# Mutating an antibody Fv against UPF0235 protein H2057_03165

The target was the bacterial UPF0235 protein H2057_03165.

Target sequence: MSRRKLQHNLWEELGYPKTIHVRVTPKASRNEICLDTLETGDKRLRVYVTTVPEDGKANKAVLALIAKTLSLSKSSLKIIQGETTRDKVIAINALPPQKQNLTAS

Starting Fv, numbered sequentially along each of VH and VL: VH: QVQLVQSGAEVRKPGASVTVSCKTSGYTFTNDGIVWVRQAPGQGLEWMGVIRLKSGETYFAQKFKGRVTLTRDTSTSTVFMELSSLRSDDTAIYYCARALRAFPNYPDEYAIVFWGQGTLVTVSS VL: DIVMTQSPLSLPVTPGEAASISCRSSQSVKDKFGVNLLDWYLQKPGQSPQLLIYLALMRFTGVPHRFSGSGSGTEFTLKISRVEAEDVGVYYCMQSLKPTTFGQGTKVEIK

A model of the two together, with the target as the first chain:
Amino acid sequence: MSRRKLQHNLWEELGYPKTIHVRVTPKASRNEICLDTLETGDKRLRVYVTTVPEDGKANKAVLALIAKTLSLSKSSLKIIQGETTRDKVIAINALPPQKQNLTAS
Amino acid sequence: QVQLVQSGAEVRKPGASVTVSCKTSGYTFTNDGIVWVRQAPGQGLEWMGVIRLKSGETYFAQKFKGRVTLTRDTSTSTVFMELSSLRSDDTAIYYCARALRAFPNYPDEYAIVFWGQGTLVTVSS
Amino acid sequence: DIVMTQSPLSLPVTPGEAASISCRSSQSVKDKFGVNLLDWYLQKPGQSPQLLIYLALMRFTGVPHRFSGSGSGTEFTLKISRVEAEDVGVYYCMQSLKPTTFGQGTKVEIK
Repeated sequence: MSRRKLQHNLWEELGYPKTIHVRVTPKASRNEICLDTLETGDKRLRVYVTTVPEDGKANKAVLALIAKTLSLSKSSLKIIQGETTRDKVIAINALPPQKQNLTAS
Repeated sequence: QVQLVQSGAEVRKPGASVTVSCKTSGYTFTNDGIVWVRQAPGQGLEWMGVIRLKSGETYFAQKFKGRVTLTRDTSTSTVFMELSSLRSDDTAIYYCARALRAFPNYPDEYAIVFWGQGTLVTVSS
Repeated sequence: DIVMTQSPLSLPVTPGEAASISCRSSQSVKDKFGVNLLDWYLQKPGQSPQLLIYLALMRFTGVPHRFSGSGSGTEFTLKISRVEAEDVGVYYCMQSLKPTTFGQGTKVEIK
């Protein structure tokens, strides 16, 4: 397992995925997101939240931290798998940013 | 503004080959998949295969293995689909479309977001 | 291959009515994480297909809220709460648990 510190524009760095896989660690010393690479080569985010693991509290903190880190609204995020587990799949219902053109169209 | 613009209509005889191009614009070129789907007249959609723009990796439906070749030119952001050994039942509109990846993801793509305008290929004797 | 079966194949509707389209797969379309790899597309007359719903439940950006998806595993439903004239066309479900396959389509038209 390897981790590295996140660069700005994380959603772009990941290739603007429509879903992300996260591993949550509640009751952490600080709120933090790291990029994991698993032994299979698959990538996921490791999400640390200071919040206790009580019904919905950790999930709210996880979604808030992801939204802030990816510069997305919380309403664009939905847990679609793993509502009650540490391994979660989160859908992102947002379009990638578009490059501004000088001419309309 | 994401666009996929395909080359124009083609007419071929049975046994020939055809190449359809698909030029992408509006995004930074990434390793997202470009999917190919066809639709025979009055028929439904049929998935043919996918090519990843950055790596060039491909995957095909079993029906088309051996007859379809997908290539890309990263300098022009263009993907090419060649179908060989054409038969009359290959007459169809051929679409390219851009799929976005899940993270982590499978090589095959879901959520096909942007579609080209379609290219009619007519195969007749 | 996973066979996708839609019903009905033809669906005449009156504007303002609800519509419901069923999609059944010959085997589960869940990936190893339990995510349903099931999309819904609309092809309006004379147009390229467009994405409506992805991962069974997720309404794509810009798609009107009258469209909703439900289901899991092998059985899925697309609902249109109040059909409008612009909703006519052919609706396809698609699974992308390899290899990718489409349903045969459901033609929605105004009667």

Nothing was measured in a laboratory: every structure and every mutation's effect came from a computer prediction.

## Round 1: VH Asp32 to Asn

VH Asp32, in CDR-H1, only grazed target Gly15 before it was changed to Asn. The mutation was predicted to destabilize the complex, and the starting design remained the template, the best design so far.

The variant could not be placed reliably on the target. Asn keeps the shape of Asp without its charge, so the charge may have mattered, although the faint original contact did not show why.

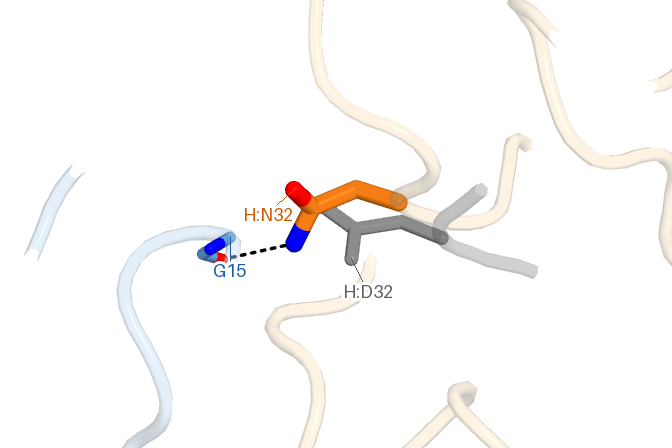
VH Asp32 to Asn beside target Gly15, with the old side chain in gray, the new one in orange and the target in blue. Throughout, dashed lines are the polar contacts of just the one model drawn; the text counts only contacts that most of the models share.

## Round 2: VH Asp32 to Leu

The same Asp32, at the edge of target Gly15, became hydrophobic Leu. This was also a poorer predicted binder and was set aside.

Again no dependable binding geometry emerged. With both a polar and a nonpolar substitute losing ground, the carboxylate may have supported the loop's shape or the local charge balance.

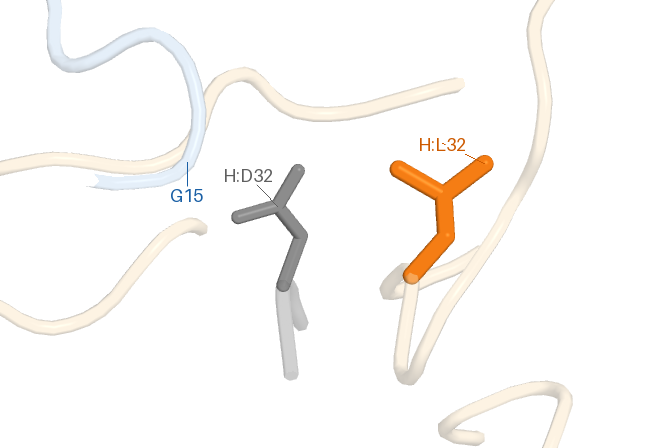
VH Asp32 to Leu beside target Gly15.

## Round 3: VH Ala111 to Lys and VL Phe33 to Leu

VH Ala111 in CDR-H3, which rested against target Lys18, became Lys, while VL Phe33 in CDR-L1, which lay against target His21, became Leu. The pair was predicted to destabilize the complex, so the template was unchanged.

The new arrangement was too uncertain for contacts to be read. A long, positive side chain beside target Lys18 could cause crowding and repulsion, but this round could not separate the two mutations.

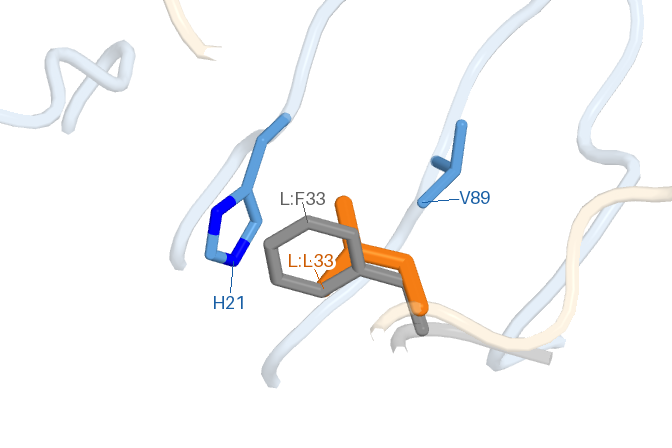
VL Phe33 to Leu with target His21 and Val89.

## Round 4: VH Ala102 to Val

VH Ala102 in CDR-H3, which brushed target Pro17 and Thr19, was enlarged to Val. The result was a better predicted binder and became the template.

Val102 packed against target Thr19 and formed backbone-to-backbone hydrogen bonds with Lys18 and Thr19. Valine's branched side chain favors an extended backbone, which probably helped the loop pair with the start of this target strand. Its neighbors shifted too: VH Pro104 moved from target Lys43 to Pro17, VH Asn105 gained a hydrogen bond to the backbone of target Gly41, and VH Phe103 left target Ile20.

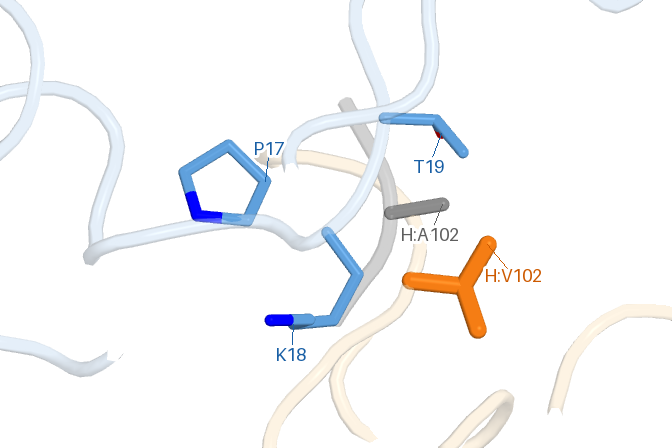
VH Ala102 to Val with target Pro17, Lys18 and Thr19.

## Round 5: VH Asp32 to Tyr and VL Phe60 to Arg

VH Asp32, still skimming target Gly15, became Tyr, and VL Phe60 in CDR-L2, which leaned on target Leu95, became Arg. A large destabilization was predicted, and neither mutation was kept.

The Fv had no trustworthy placement. Charged Arg is plausibly a poor partner for leucine, and earlier replacements of VH Asp32 had been unfavorable, so either mutation or both could have contributed.

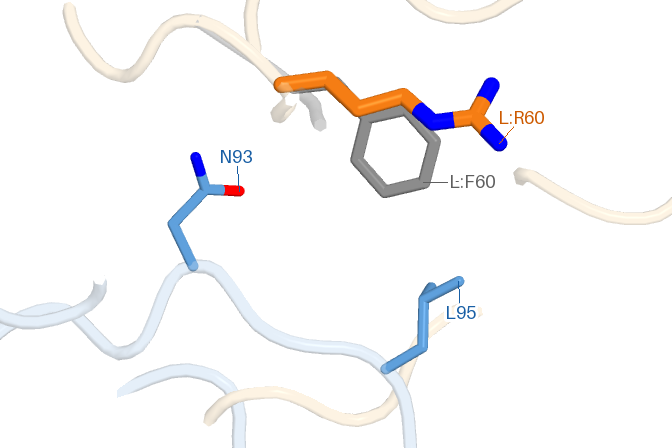
VL Phe60 to Arg, overlaid on the template's pose, with target Asn93 and Leu95.

## Round 6: VL Gly34 to Phe and VL Leu55 to His

VL Gly34 in CDR-L1, whose backbone hydrogen-bonded to target Gln81, became Phe. VL Leu55 in CDR-L2, in light contact with target Thr19 and Ile80, became His. This far poorer predicted binder was discarded.

Its position on the target was unresolved. Glycine permits close approaches and unusual backbone angles that Phe may have prevented, though a cost from the more polar His could not be excluded.

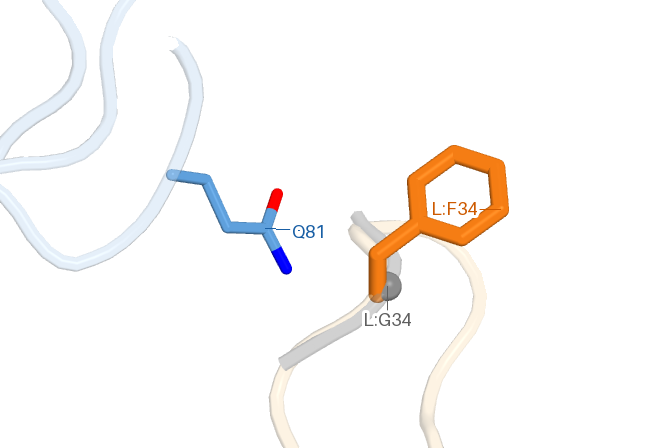
VL Gly34 to Phe, overlaid on the template's pose, with target Gln81.

## Round 7: VH Leu100 to Tyr and VL Phe33 to Leu

VH Leu100 in CDR-H3, nestled against target Lys18 and Pro96, became Tyr. VL Phe33, now touching target His21 and Asp42, became Leu. Together they were predicted to stabilize the complex, and both entered the template.

VH Tyr100 kept the same partners, while VL Leu33 held target His21 and exchanged Asp42 for Val89, a more natural neighbor for a hydrophobic side chain. VH Thr28 also gained packing with target Tyr16 and a hydrogen bond to the backbone of Pro97. Neither mutation could be credited alone. Still, the acceptance of Leu33 here made VH Lys111 the likelier cause of the loss in round 3, although the templates differed.

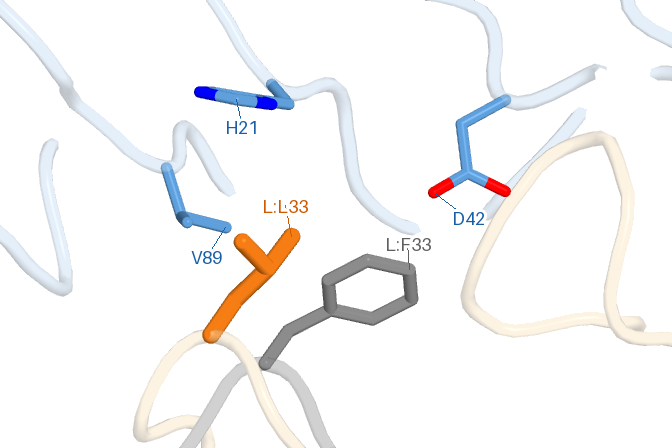
VL Phe33 to Leu with target His21, Asp42 and Val89.

## Round 8: VL Lys32 to Tyr

VL Lys32 in CDR-L1 formed a salt bridge with target Asp42. Replacing it with Tyr gave a poorer predicted binder, so Lys stayed.

Tyr32 still reached Asp42 through a hydrogen bond. A neutral hydroxyl apparently could not make up for the lost attraction between opposite charges.

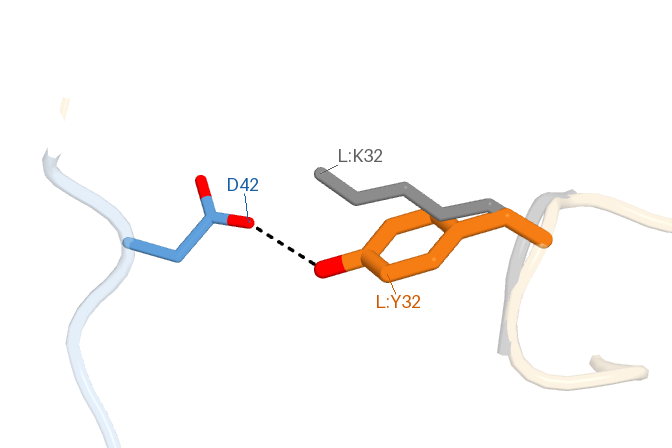
VL Lys32 to Tyr with target Asp42.

## Round 9: VH Phe103 to Asp and VH Phe114 to Ile

In CDR-H3, VH Phe103, by now against target Thr19 and Val89, became Asp, and VH Phe114, against target Leu95, became Ile. Predicted stability was essentially unchanged, and the template was retained.

Asp103 only grazed target Pro17 and Thr19, and Ile114 had no consistent partner. Meanwhile VH Asn105 gained packing with target Asp42 and a hydrogen bond to the backbone of Lys43. Those gains may have offset the losses, or the two rings may have contributed little.

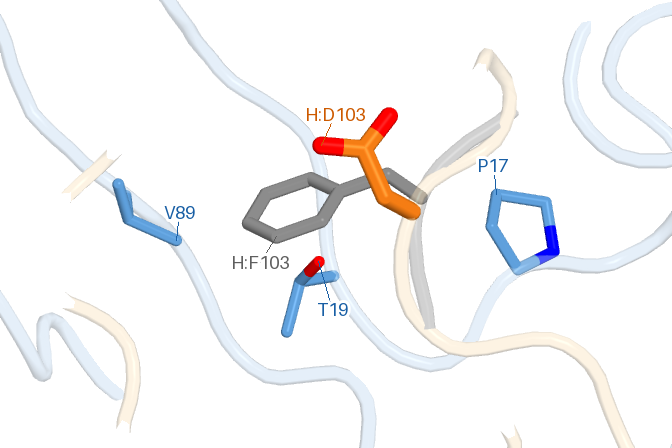
VH Phe103 to Asp with target Pro17, Thr19 and Val89.

## Round 10: VH Phe103 to Tyr and VH Tyr106 to Asn

VH Phe103, resting on target Thr19 and Val89, became Tyr, and VH Tyr106 in the same loop, hydrogen-bonded to target Asp42, became Asn. The complex was predicted to be more stable, and both mutations were carried forward.

Tyr103 made only glancing contact with target Pro17, Thr19 and Val89, and Asn106 made none that persisted. The contacts did not explain the gain or reveal which mutation produced it.

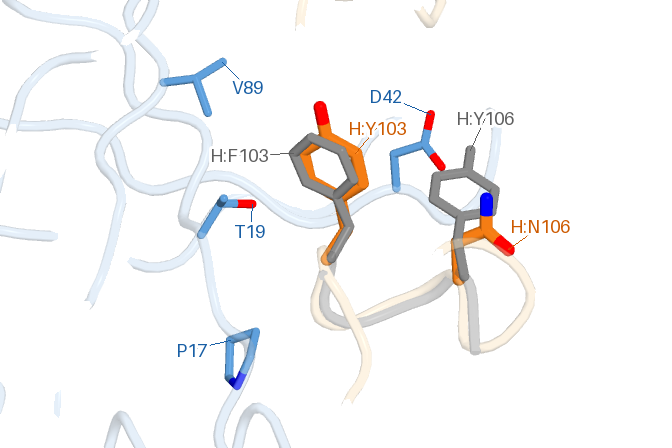
VH Phe103 to Tyr and VH Tyr106 to Asn with target Pro17, Thr19, Asp42 and Val89.

## Round 11: VH Asn105 to Ala

VH Asn105 in CDR-H3, now lying along target Lys43, was trimmed to Ala. This was predicted to destabilize the complex greatly, so the template kept Asn.

Ala105 had no lasting contact with the target. The short methyl group probably could not replace the packing with Lys43, and the amide may also have helped organize the loop.

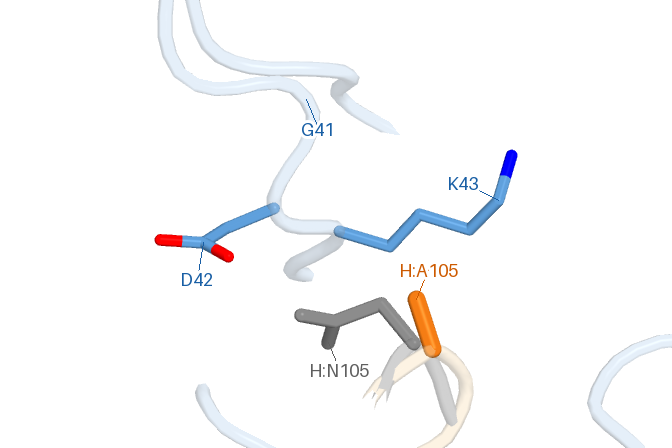
VH Asn105 to Ala with target Gly41, Asp42 and Lys43.

## Round 12: VL Val35 to Tyr

VL Val35 in CDR-L1, seated against target Ile80 and Val89, became Tyr. A much poorer predicted binder resulted, and Val was retained.

No reliable arrangement was found. Valine seemed to fit this hydrophobic patch on the target's strands closely, leaving too little room for an aromatic ring.

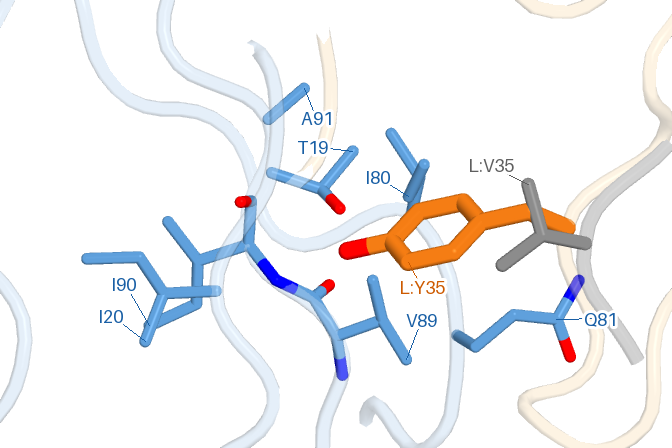
VL Val35 to Tyr, overlaid on the template's pose, with target residues including Ile80, Gln81 and Val89.

## Round 13: VH Asn31 to His

VH Asn31 in CDR-H1, which had no regular target partner, became His. Predicted binding stayed about level, and the mutation was not adopted.

His31 settled against target Gly15. Glycine offers little surface to bury, which may be why the added contact made no clear difference.

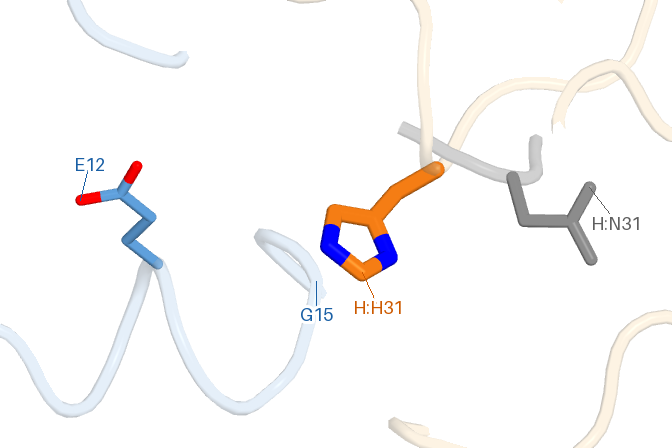
VH Asn31 to His with target Glu12 and Gly15.

## Round 14: VH Pro104 to Ala and VH Asn105 to Ala

In CDR-H3, VH Pro104 touched target Leu14, Pro17 and Lys43, and VH Asn105 also touched Lys43. Changing both to Ala was predicted to destabilize the complex severely, and the template stood.

Ala104 lost consistent contact, while Ala105 lay against target Asp42 instead of Lys43. Losing proline's packing and rigidity may have hurt, but Asn105 to Ala alone had already caused a large drop, so proline's share remained unknown.

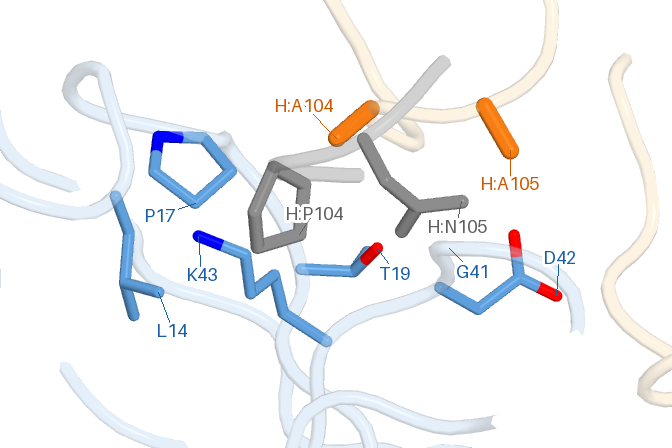
VH Pro104 to Ala and VH Asn105 to Ala with target residues including Leu14, Pro17, Asp42 and Lys43.

## Round 15: VH Arg101 to Met

VH Arg101 in CDR-H3 packed against target Gly15 and Pro17 and shared a backbone-to-backbone hydrogen bond with Lys18. With Met there, the variant was a comparable predicted binder, and Arg stayed.

Met101 lost Pro17 but kept Gly15 and the hydrogen bond. This suggested that the backbone mattered more here than the positive charge.

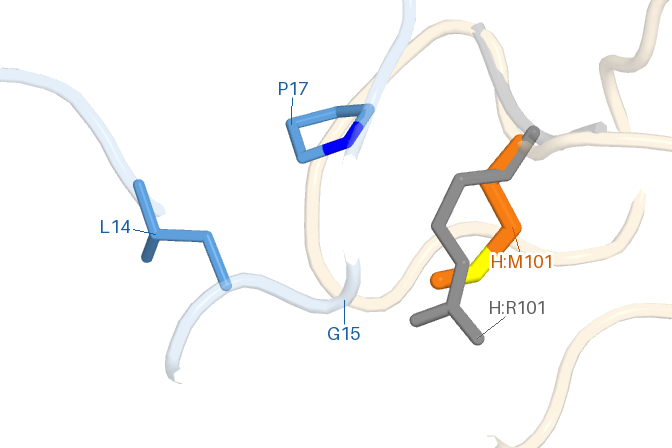
VH Arg101 to Met with target Leu14, Gly15 and Pro17.

## The final design

The best design was the template from round 10, a far better predicted binder than the start, with a confidently modelled interface. It carried VH Leu100 to Tyr, Ala102 to Val, Phe103 to Tyr and Tyr106 to Asn, plus VL Phe33 to Leu.

Final sequence: VH: QVQLVQSGAEVRKPGASVTVSCKTSGYTFTNDGIVWVRQAPGQGLEWMGVIRLKSGETYFAQKFKGRVTLTRDTSTSTVFMELSSLRSDDTAIYYCARAYRVYPNNPDEYAIVFWGQGTLVTVSS VL: DIVMTQSPLSLPVTPGEAASISCRSSQSVKDKLGVNLLDWYLQKPGQSPQLLIYLALMRFTGVPHRFSGSGSGTEFTLKISRVEAEDVGVYYCMQSLKPTTFGQGTKVEIK

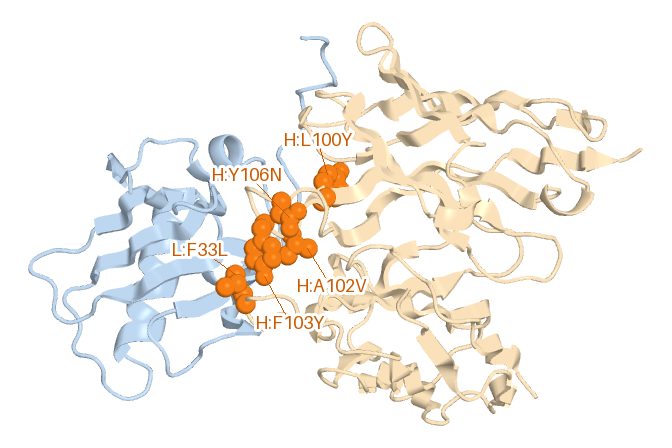
The whole final complex, with the target in pale blue, the Fv in pale orange and side chains that differ from the start as orange spheres.

## What this target wants from a binder

The predictions favored a CDR-H3 whose backbone paired with target Lys18 and Thr19 through VH positions 101 and 102. Val at 102 was the only gain traced to a single mutation, while 101 tolerated Arg or Met. They also favored VH Asn105 against target Lys43, with Pro104 packed alongside. VH Tyr100, Tyr103 and Asn106 and VL Leu33 were favored only as members of pairs.

In VL, the predictions preferred a positive Lys32 opposite target Asp42 and a compact, hydrophobic Val35 on target Ile80 and Val89. Keeping VL Gly34 by target Gln81 and VL Phe60 on target Leu95 looked prudent, though neither was changed alone.

They argued against replacing VH Asp32 despite its faint contact, trimming VH Asn105, giving up the salt bridge, adding bulk at VL 35 and, less certainly, placing a positive charge at VH 111 beside target Lys18.